The feature that stood out on this target was arginine: one helix carried three in a row, with more on either side, so a partner met a dense patch of positive charge. Next to it, strands and loops offered a very different surface of methionine, phenylalanine, valine and small residues. The target was acyl-ACP--UDP-N-acetylglucosamine O-acyltransferase from Synergistota, an enzyme that starts lipid A synthesis, and the binder was a 94-residue minibinder. Everything below, structures and outcomes alike, was computed; nothing was measured in a laboratory.

Target sequence: MGVCIHPTAIVSPKAQLGDNVKIGPFCIVDDKVVIGDNTELRAYVHIYDYSVIGSGCTIFDHTVIGGEPQDITFKNEESWVRIGNNIMCREYVTINRAVGEGKATTVGDNCFLMENVHLAHNVEIGHDCTIANKCGFSGHTKIGDYVVVGGMAGFHQFVHVGSYCMIGGLSKIVRDVPPFCLANGSPIKVYDINRVGLRRRGFDAEARKQIRQMYRTLYSPNLTIREGLAVLEKNFGSIPECRMILDFAAASTRGLSPRIDHDWGRKSAEEKDID

Starting binder: MSLLERVKEKAERLGYSDIANKVVKSLEEGNLSDAEFNARIFHMYVDFDAMANEEIASALSSGSDDDDDDDDDDDDLLKLLEELAEIIKEAKDS

The predicted pose of the binder on its target:
Amino acid sequence: MGVCIHPTAIVSPKAQLGDNVKIGPFCIVDDKVVIGDNTELRAYVHIYDYSVIGSGCTIFDHTVIGGEPQDITFKNEESWVRIGNNIMCREYVTINRAVGEGKATTVGDNCFLMENVHLAHNVEIGHDCTIANKCGFSGHTKIGDYVVVGGMAGFHQFVHVGSYCMIGGLSKIVRDVPPFCLANGSPIKVYDINRVGLRRRGFDAEARKQIRQMYRTLYSPNLTIREGLAVLEKNFGSIPECRMILDFAAASTRGLSPRIDHDWGRKSAEEKDID
Amino acid sequence: MSLLERVKEKAERLGYSDIANKVVKSLEEGNLSDAEFNARIFHMYVDFDAMANEEIASALSSGSDDDDDDDDDDDDLLKLLEELAEIIKEAKDS
């Protein structure tokens, strides 16, 4: 068994607890909850119905997982929160379950969510992400893998951030940030590729140079976004990183964020349609 | 020189003494969860400083394609922090 439950905790006997789970003082664990092996809930943690939490997680004081969506269209349907393995959620993290029958708010493996991070309904966070203090994710936000987000960043609903990005603190993310980027600001703008993050994740100097060249093509000042994507595919389309950028752009509903430098991005007028 | 001593020395030189001391204190107290948290925070501070440096370099760049790998001290510190994080994780799992 190996489960350790503090006497002050209120844990439903219907909850499915793995081996060596620890539940600290004043925690509440609802009926339809699954908690994987070796996961620890510190103190004052509430895990609501329809929450699935992986193995090896540490959930700090006053964190609430599975709370109702703050969306008035929610009809108390059976929707979920699904948290991967090896997650650290610091104090006062709030993760709402999704809107829509069978839908989920999700967090991938090996993520670190710092104090007072909020994930609204239907947010999707990839694996190996670090989200600093007090970031707010509006509904349906999607973050890729290996993303680092600085403190007090705010995400508009439906915004996508591609894998391997680094997002500066106090940023207001109102448009999509394509993969491999260093971005910052309110509103968000792309500065460069995330050189340091890419190097640390095994992208050698040639790969990083190619990605930088891809983005110089895409953000060429004499091309519309549509023209930039076409040239990008023509010149780099067989390269996996280019396919990631192209696929991201094709799925973008908020449009790609502008670049910040003396080249000033692309012509906007009647030719903006990637939106 | 031990891994922890190397981290402290590099941290002092690069201006990270406060967070490095928190990592050390957490380890001395046997609080492995706080040690893991402080080590991740330390890593994040180094990443943010690297981002700020890249913003400045990008603003001053005139279109060079050269990849600049001259920030060896920051890379060295990040490698030490990755080693430390792995040791802390193994200690928690044993």
């Amino acid at each position: 068994m190996g489960v350790c439950i503090h006497p002050t905790a209120i844990v439903s006997p219907k909850a499915q607890l793995g081996d060596n789970v620890k539940i600290g003082p004043f925690c509440i664990v609802d009926d339809k909850v699954v908690i994987g092996d070796n996961t620890e809930l510190r103190a004052y943690v509430h895990i609501y119905d329809y929450s699935v939490i992986g193995s090896g997680c540490t959930i700090f004081d006053h964190t609430v997982i599975g709370g109702e969506p703050q969306d008035i269209t929610f009809k108390n349907e059976e929707s979920w929160v699904r948290i991967g393995n090896n997650i650290m959620c610091r104090e006062y993290v709030t993760i709402n379950r999704a809107v829509g029958e069978g839908k989920a708010t999700t967090v991938g493996d090996n993520c670190f969510l710092m104090e007072n991070v909020h994930l609204a309904h239907n947010v999707e966070i990839g694996h190996d992400c670090t989200i600093a203090n007090k970031c707010g994710f509006s509904g349906h936000t999607k973050i890729g893998d290996y993303v680092v987000v600085g403190g007090m960043a705010g995400f508009h609903q439906f915004v996508h951030v591609g894998s391997y990005c680094m997002i500066g603190g106090l940023s207001k993310i109102v448009r999509d940030v394509p993969p491999f980027c260093l971005a910052n600001g309110s509103p968000i703008k792309v500065y460069d590729i995330n050189r340091v993050g890419l190097r640390r994740r095994g992208f050698d100097a040639e790969a990083r140079k190619q990605i930088r060249q891809m983005y110089r093509t895409l953000y060429s000042p004499n091309l519309t976004i549509r023209e930039g994507l076409a040239v990008l595919e023509k010149n780099f389309g067989s390269i996996p990183e280019c396919r990631m950028i192209l696929d991201f752009a094709a799925a973008s509903t908020r449009g790609l964020s502008p670049r910040i430098d003396h080249d000033w991005g692309r012509k906007s007028a009647e030719e903006k349609d990637i939106d | 020189m031990s891994l922890l001593e190397r981290v402290k020395e590099k941290a002092e030189r690069l201006g990270y003494s406060d967070i490095a001391n928190k990592v050390v204190k957490s380890l001395e107290e046997g609080n492995l969860s706080d040690a893991e948290f402080n080590a991740r925070i330390f890593h994040m501070y180094v990443d943010f400083d690297a981002m700020a440096n890249e913003e400045i370099a990008s603003a001053l760049s005139s279109g060079s394609d050269d990849d600049d790998d001259d920030d060896d001290d920051d890379d060295d510190l990040l490698k030490l922090l990755e080693e430390l994080a792995e040791i802390i994780k193994e200690a928690k799992d044993s």

The model could not place the starting binder on the target with any confidence, so its contacts were unknown. It served as the first current lead.

The first mutant carried R40Y, in the binder's third helix, and D65N, in the loop after it. Neither old residue had a reliable contact to describe. The mutant scored below the current lead, which stayed as it was. There was still no trustworthy placement, so the contacts could not explain the drop.

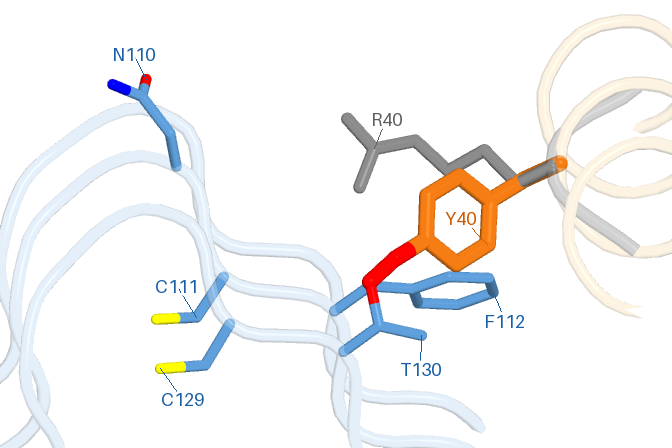
The R40Y substitution with the old side chain in gray, the new one in orange, and target residues including Asn110, Phe112 and Thr130 in blue. These views use one predicted model apiece and draw its polar contacts as dashes; the text follows the consensus of the predictions, so the two can differ.

Next came F37M in helix 3 and K89Q in helix 4, again with no dependable contacts beforehand. Predicted binding was improved, and both substitutions were carried forward. The binder now had a confident placement: its Met37 packed against the target's Phe60, Met88 and Arg90, while Gln89 held nothing steadily. A flexible, apolar methionine probably suited that patch, though the pair was never separated.

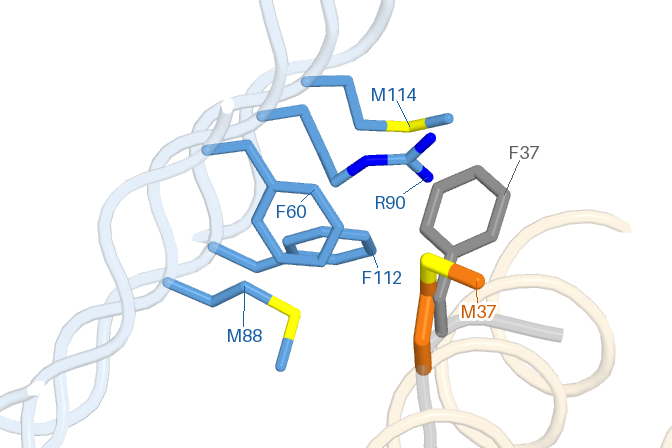
The F37M substitution beside target residues Phe60, Met88 and Arg90.

The next mutant combined I41M and D70T. Binder Ile41, in helix 3, packed on the target's Phe112. Asp70, in the loop, formed a salt bridge with Arg195, and packed on Arg199 while its backbone hydrogen-bonded to it. Predicted affinity was essentially unchanged, and the lead was kept. Met41 reached Met114 as well as Phe112, but Thr70 had no lasting contact. Neighboring Asp69 picked up salt bridges to Arg199 and Arg208, which may have covered for the lost charge.

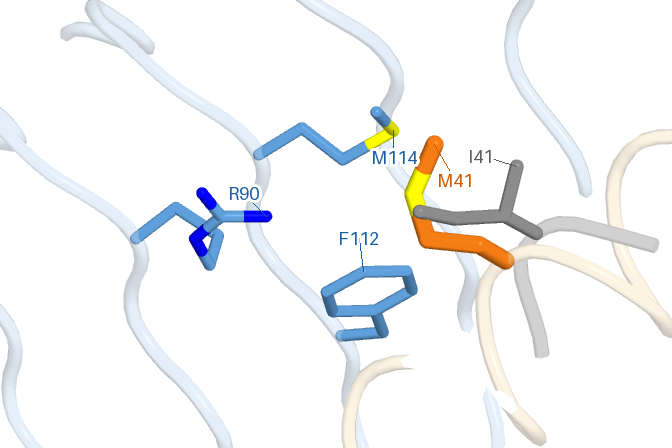
The I41M substitution beside target residues Arg90, Phe112 and Met114.

Three helix 3 substitutions followed: D47Y, M51F and E54W. Asp47 packed on the target's Met166 and formed a salt bridge with Arg200. Met51 lay against Met166, Ile167, Gly168, Leu182 and Asn184. Glu54 paired with Arg195 and touched Leu182, despite sitting near the like-charged Asp192. The mutant was predicted to diminish binding, so the lead stood. The confident placement was gone, leaving no new contacts to read; three bulky aromatics together may simply have been too large for this face.

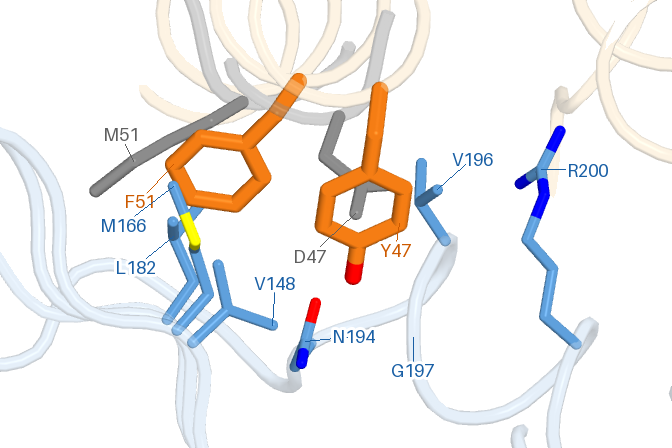
The M51F and D47Y substitutions beside target residues Met166, Leu182, Val196 and Arg200.

M44F and D75V were tried together. In helix 3, Met44 packed on the target's Met114, Thr130 and Ala132; in helix 4, Asp75 formed a salt bridge with Arg199. The modelled interface improved, and both changes joined the lead. Phe44 kept its predecessor's contacts and added Val148, while Val75 packed on Val196 and Arg199. The larger apolar surface at 44 was a plausible contributor, but the two effects could not be divided.

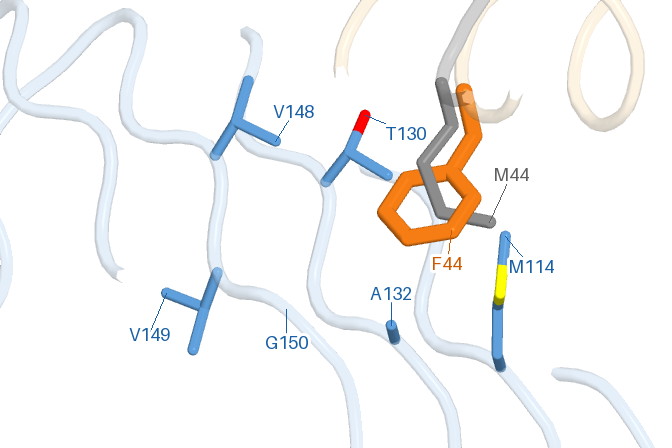
The M44F substitution beside target residues Met114, Thr130, Ala132 and Val148.

The following mutant had I41L, E55L and D67A. Ile41 packed on the target's Phe112. Glu55, further along helix 3, hydrogen-bonded to and packed on Asn184 and Tyr191. Asp67, in the loop, packed on Arg195 and formed salt bridges with Arg208 and Arg212. The mutant scored above the current lead and replaced it. Leu41 now packed on Met114, and Leu55 covered Leu182, Asn184 and Tyr191. Ala67 kept only a faint touch on Arg195, but binder Asp68 gained a salt bridge with Arg208. Apolar Leu55 probably matched Leu182 better than a charged residue had.

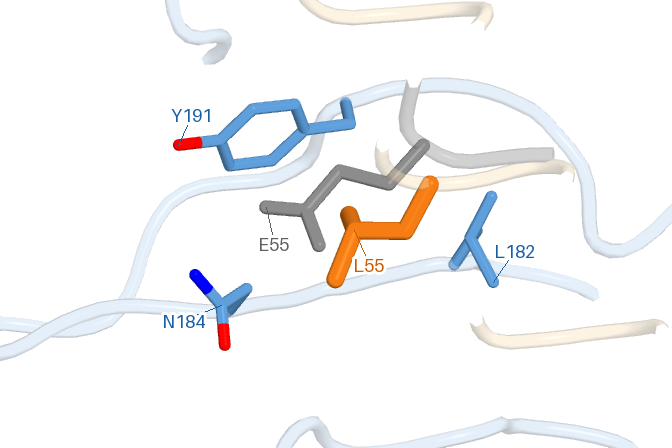
The E55L substitution beside target residues Leu182, Asn184 and Tyr191.

S33V, D47M and D93N came next. Ser33, in helix 3, hydrogen-bonded to the target's Glu40 and Arg42; Asp47 formed salt bridges with Arg200 and Arg201; Asp93, near the end of helix 4, only grazed Asn38. Predicted affinity was far higher, and all three substitutions were carried forward. Val33 packed on Phe60, Met47 on Met166 and Arg200, and Asn93 hydrogen-bonded to Asn86 and, through its backbone, to Asn38. Methionine at 47 likely gained from its apolar neighbor Met166 while still lying along Arg200, but no single change could claim the jump.

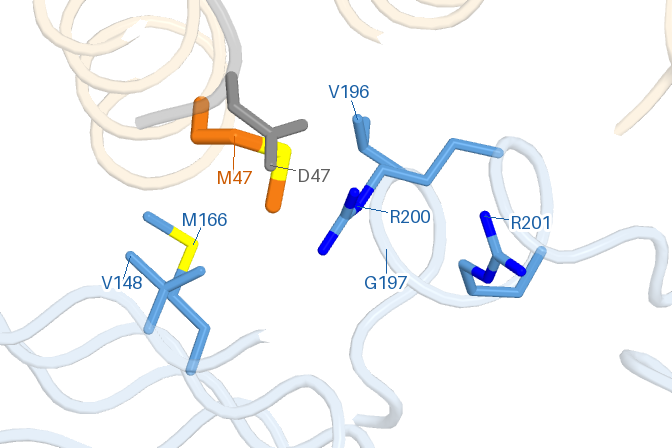
The D47M substitution beside target residues Met166, Val196, Arg200 and Arg201.

Position 33 was revisited with V33N, alongside F44D. Val33 packed on the target's Phe60, and Phe44 on Met114, Thr130, Ala132, Val148 and Gly150. Predicted binding was greatly reduced, and the lead was retained. Asn33 had no steady contact, Asp44 reached only Phe112 and Met114, and binder Arg40 lost its hydrogen bonds to the backbones of Asn86 and Asn110. A negative charge was probably a poor fit for the largely apolar surface around 44.

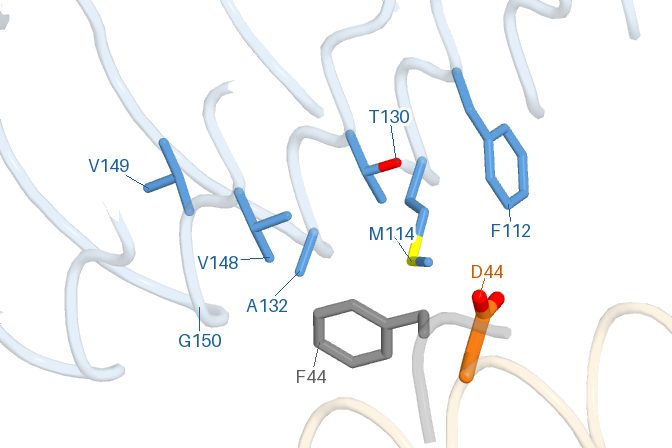
The F44D substitution beside target residues Met114, Thr130, Ala132 and Val148.

D68E and E82D each swapped one acid for the other. Asp68, in the loop, packed on the target's Arg195, formed salt bridges with Arg208 and Arg212, and hydrogen-bonded to Arg208 through its backbone. Glu82, in helix 4, packed on Arg200 and formed salt bridges with it and Arg201. The mutant scored level with the current lead, which was not replaced. Glu68 kept only the Arg212 salt bridge and Asp82 only the one to Arg200. Preserving the negative charge may explain why so little changed.

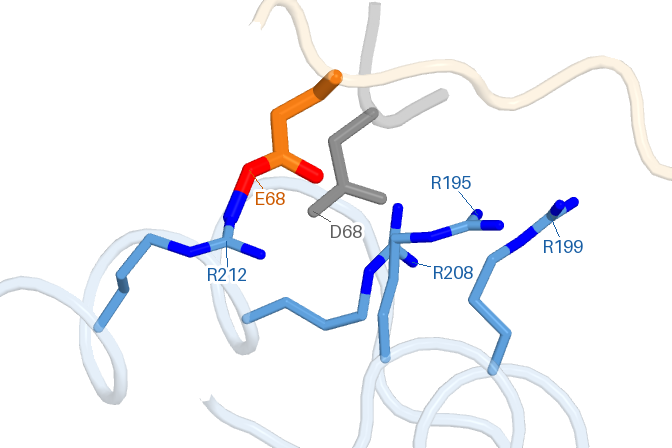
The D68E substitution beside target residues Arg195, Arg199, Arg208 and Arg212.

The next set was M51Q, L55F and D71E. Met51 packed on the target's Met166, Gly168 and Leu182; Leu55 on Leu182, Asn184 and Tyr191; loop residue Asp71 only brushed Arg199. The modelled interface deteriorated sharply, so none was kept. Gln51 lost Gly168, Phe55 actually gained Gly168 and Ala183, and Glu71 behaved like Asp71. Polar glutamine in an apolar spot may have hurt, but the contacts did not account for so large a fall.

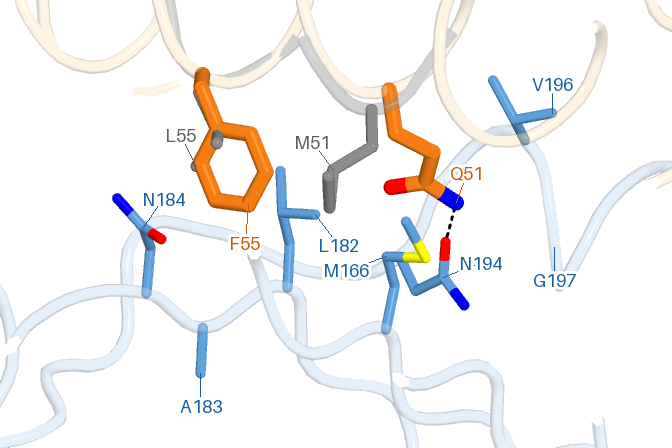
The M51Q and L55F substitutions beside target residues Met166, Leu182, Ala183 and Asn184.

E36P, L41V and E54D all fell in helix 3. Glu36 packed on the target's Met88, Leu41 on Phe112 and Met114, and Glu54 both packed on and formed a salt bridge with Arg195. The mutant was predicted to diminish binding severely, and the lead stayed put. Pro36 and Val41 barely kept their contacts with Met88 and Phe112, while Asp54 retained the salt bridge. Proline tends to disrupt helices, which is the likeliest reason, though the shorter Val41 could have added to it.

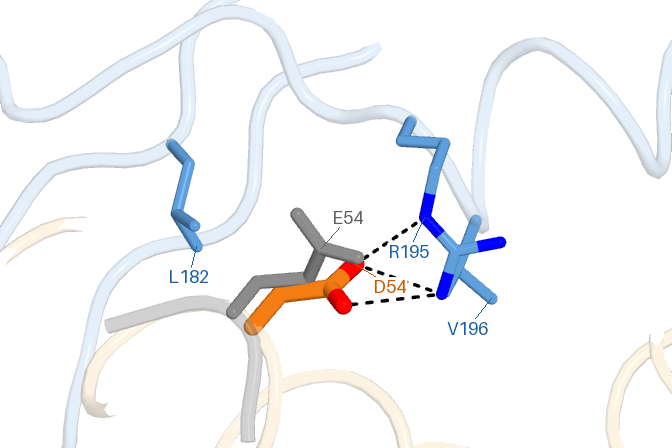
The E54D substitution beside target residues Leu182, Arg195 and Val196.

S2T and G63S were then tested. Ser2, near the start of the chain, had no steady contact; Gly63, in the loop, hydrogen-bonded through its backbone to the target's Arg216. Predicted binding was about the same, and the lead was not changed. Thr2 also touched nothing steadily, and Ser63 made only marginal contact with Asp192 and Arg216. The lost hydrogen bond probably mattered little.

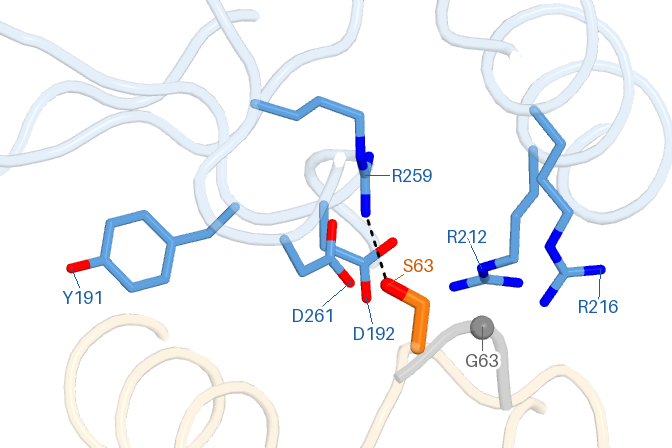
The G63S substitution beside target residues Tyr191, Asp192, Arg212 and Arg216.

Another mutant joined L41H, F44L and K79D. Leu41 packed on the target's Phe112 and Met114, Phe44 on Met114, Thr130, Ala132, Val148 and Gly150, and helix 4's Lys79 on Arg200. It scored far below the current lead and was dropped. His41 hydrogen-bonded to Arg90 but lost Met114; Leu44 kept only Met114 and Thr130; Asp79 formed a salt bridge with Arg200. Those new polar contacts did not compensate, perhaps because the smaller Leu44 covered less apolar surface.

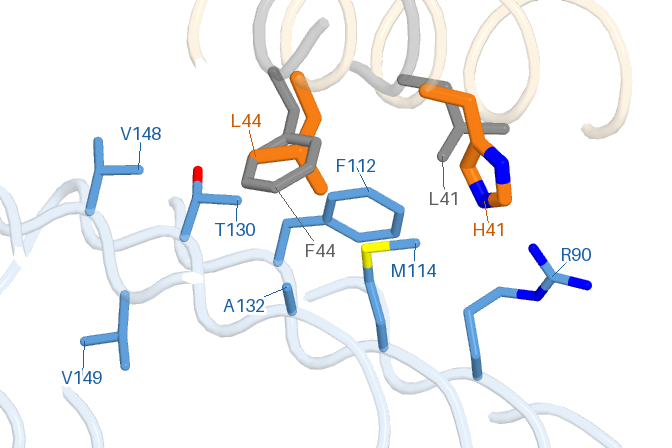
The F44L and L41H substitutions beside target residues Arg90, Phe112, Met114 and Val148.

M37Q was paired with Q89N. Met37 packed on the target's Phe60, Met88 and Arg90; Gln89 packed on Asn86 and hydrogen-bonded to it and to the backbone of Gly56. Predicted affinity was lower, and the lead was kept. Gln37 gained a hydrogen bond to Arg90 but lost Phe60, while Asn89 lost Gly56. Glutamine's polarity was probably a poorer match for Phe60.

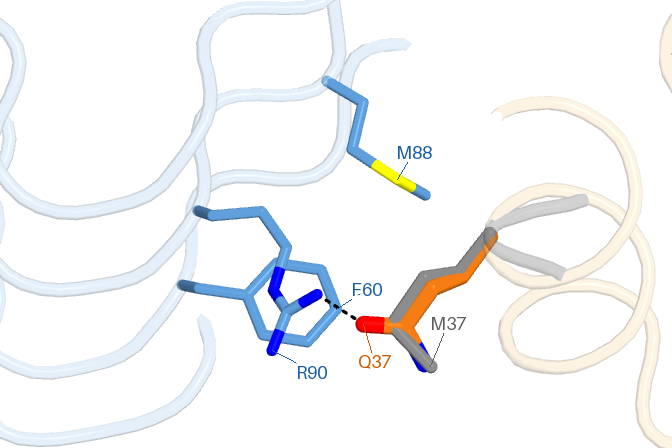
The M37Q substitution beside target residues Phe60, Met88 and Arg90.

The best design overall was therefore the one that brought in S33V, D47M and D93N on top of the earlier gains. It was predicted to be far better than the starting binder, with a confident interface.

Best design: MSLLERVKEKAERLGYSDIANKVVKSLEEGNLVDAEMNARLFHFYVMFDAMANELIASALSSGSDDADDDDDDDVDLLKLLEELAEIIQEAKNS

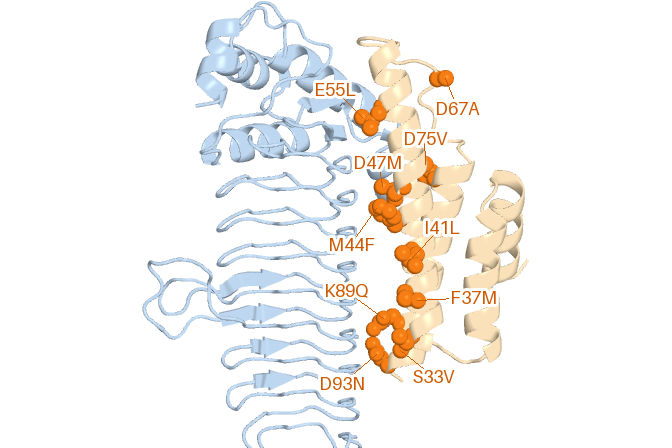
The whole complex, with the target in pale blue, the binder in pale orange, and side chains that differ from the start as orange spheres.

The predictions favored a binder with two kinds of surface. Helix 3 carried the apolar one: Val33 and Met37 for the target's Phe60, Leu41 for Phe112 and Met114, Phe44 for the Met114 to Val148 patch, Met47 and Met51 for Met166, and Leu55 for Leu182 and Tyr191. Size mattered as well as greasiness: mutants with Leu44, Val41, Phe51 or Phe55 all did worse, though always alongside other changes.

The second surface was acidic. Glu54, the loop aspartates and Glu82 faced the target's arginines, and individual acids there looked replaceable: D70T and D68E came in mutants that held level, and D67A in one that improved. Keeping most of that charge seemed the safer choice. At the end of helix 4, Gln89 and Asn93 supplied polar contacts to Asn86 and Asn38.

The things to avoid were polar or charged residues at 37 and 44, probably also at 33, 41 and 51, and proline within helix 3. Most of these substitutions were tested in groups, so each position's share remains uncertain.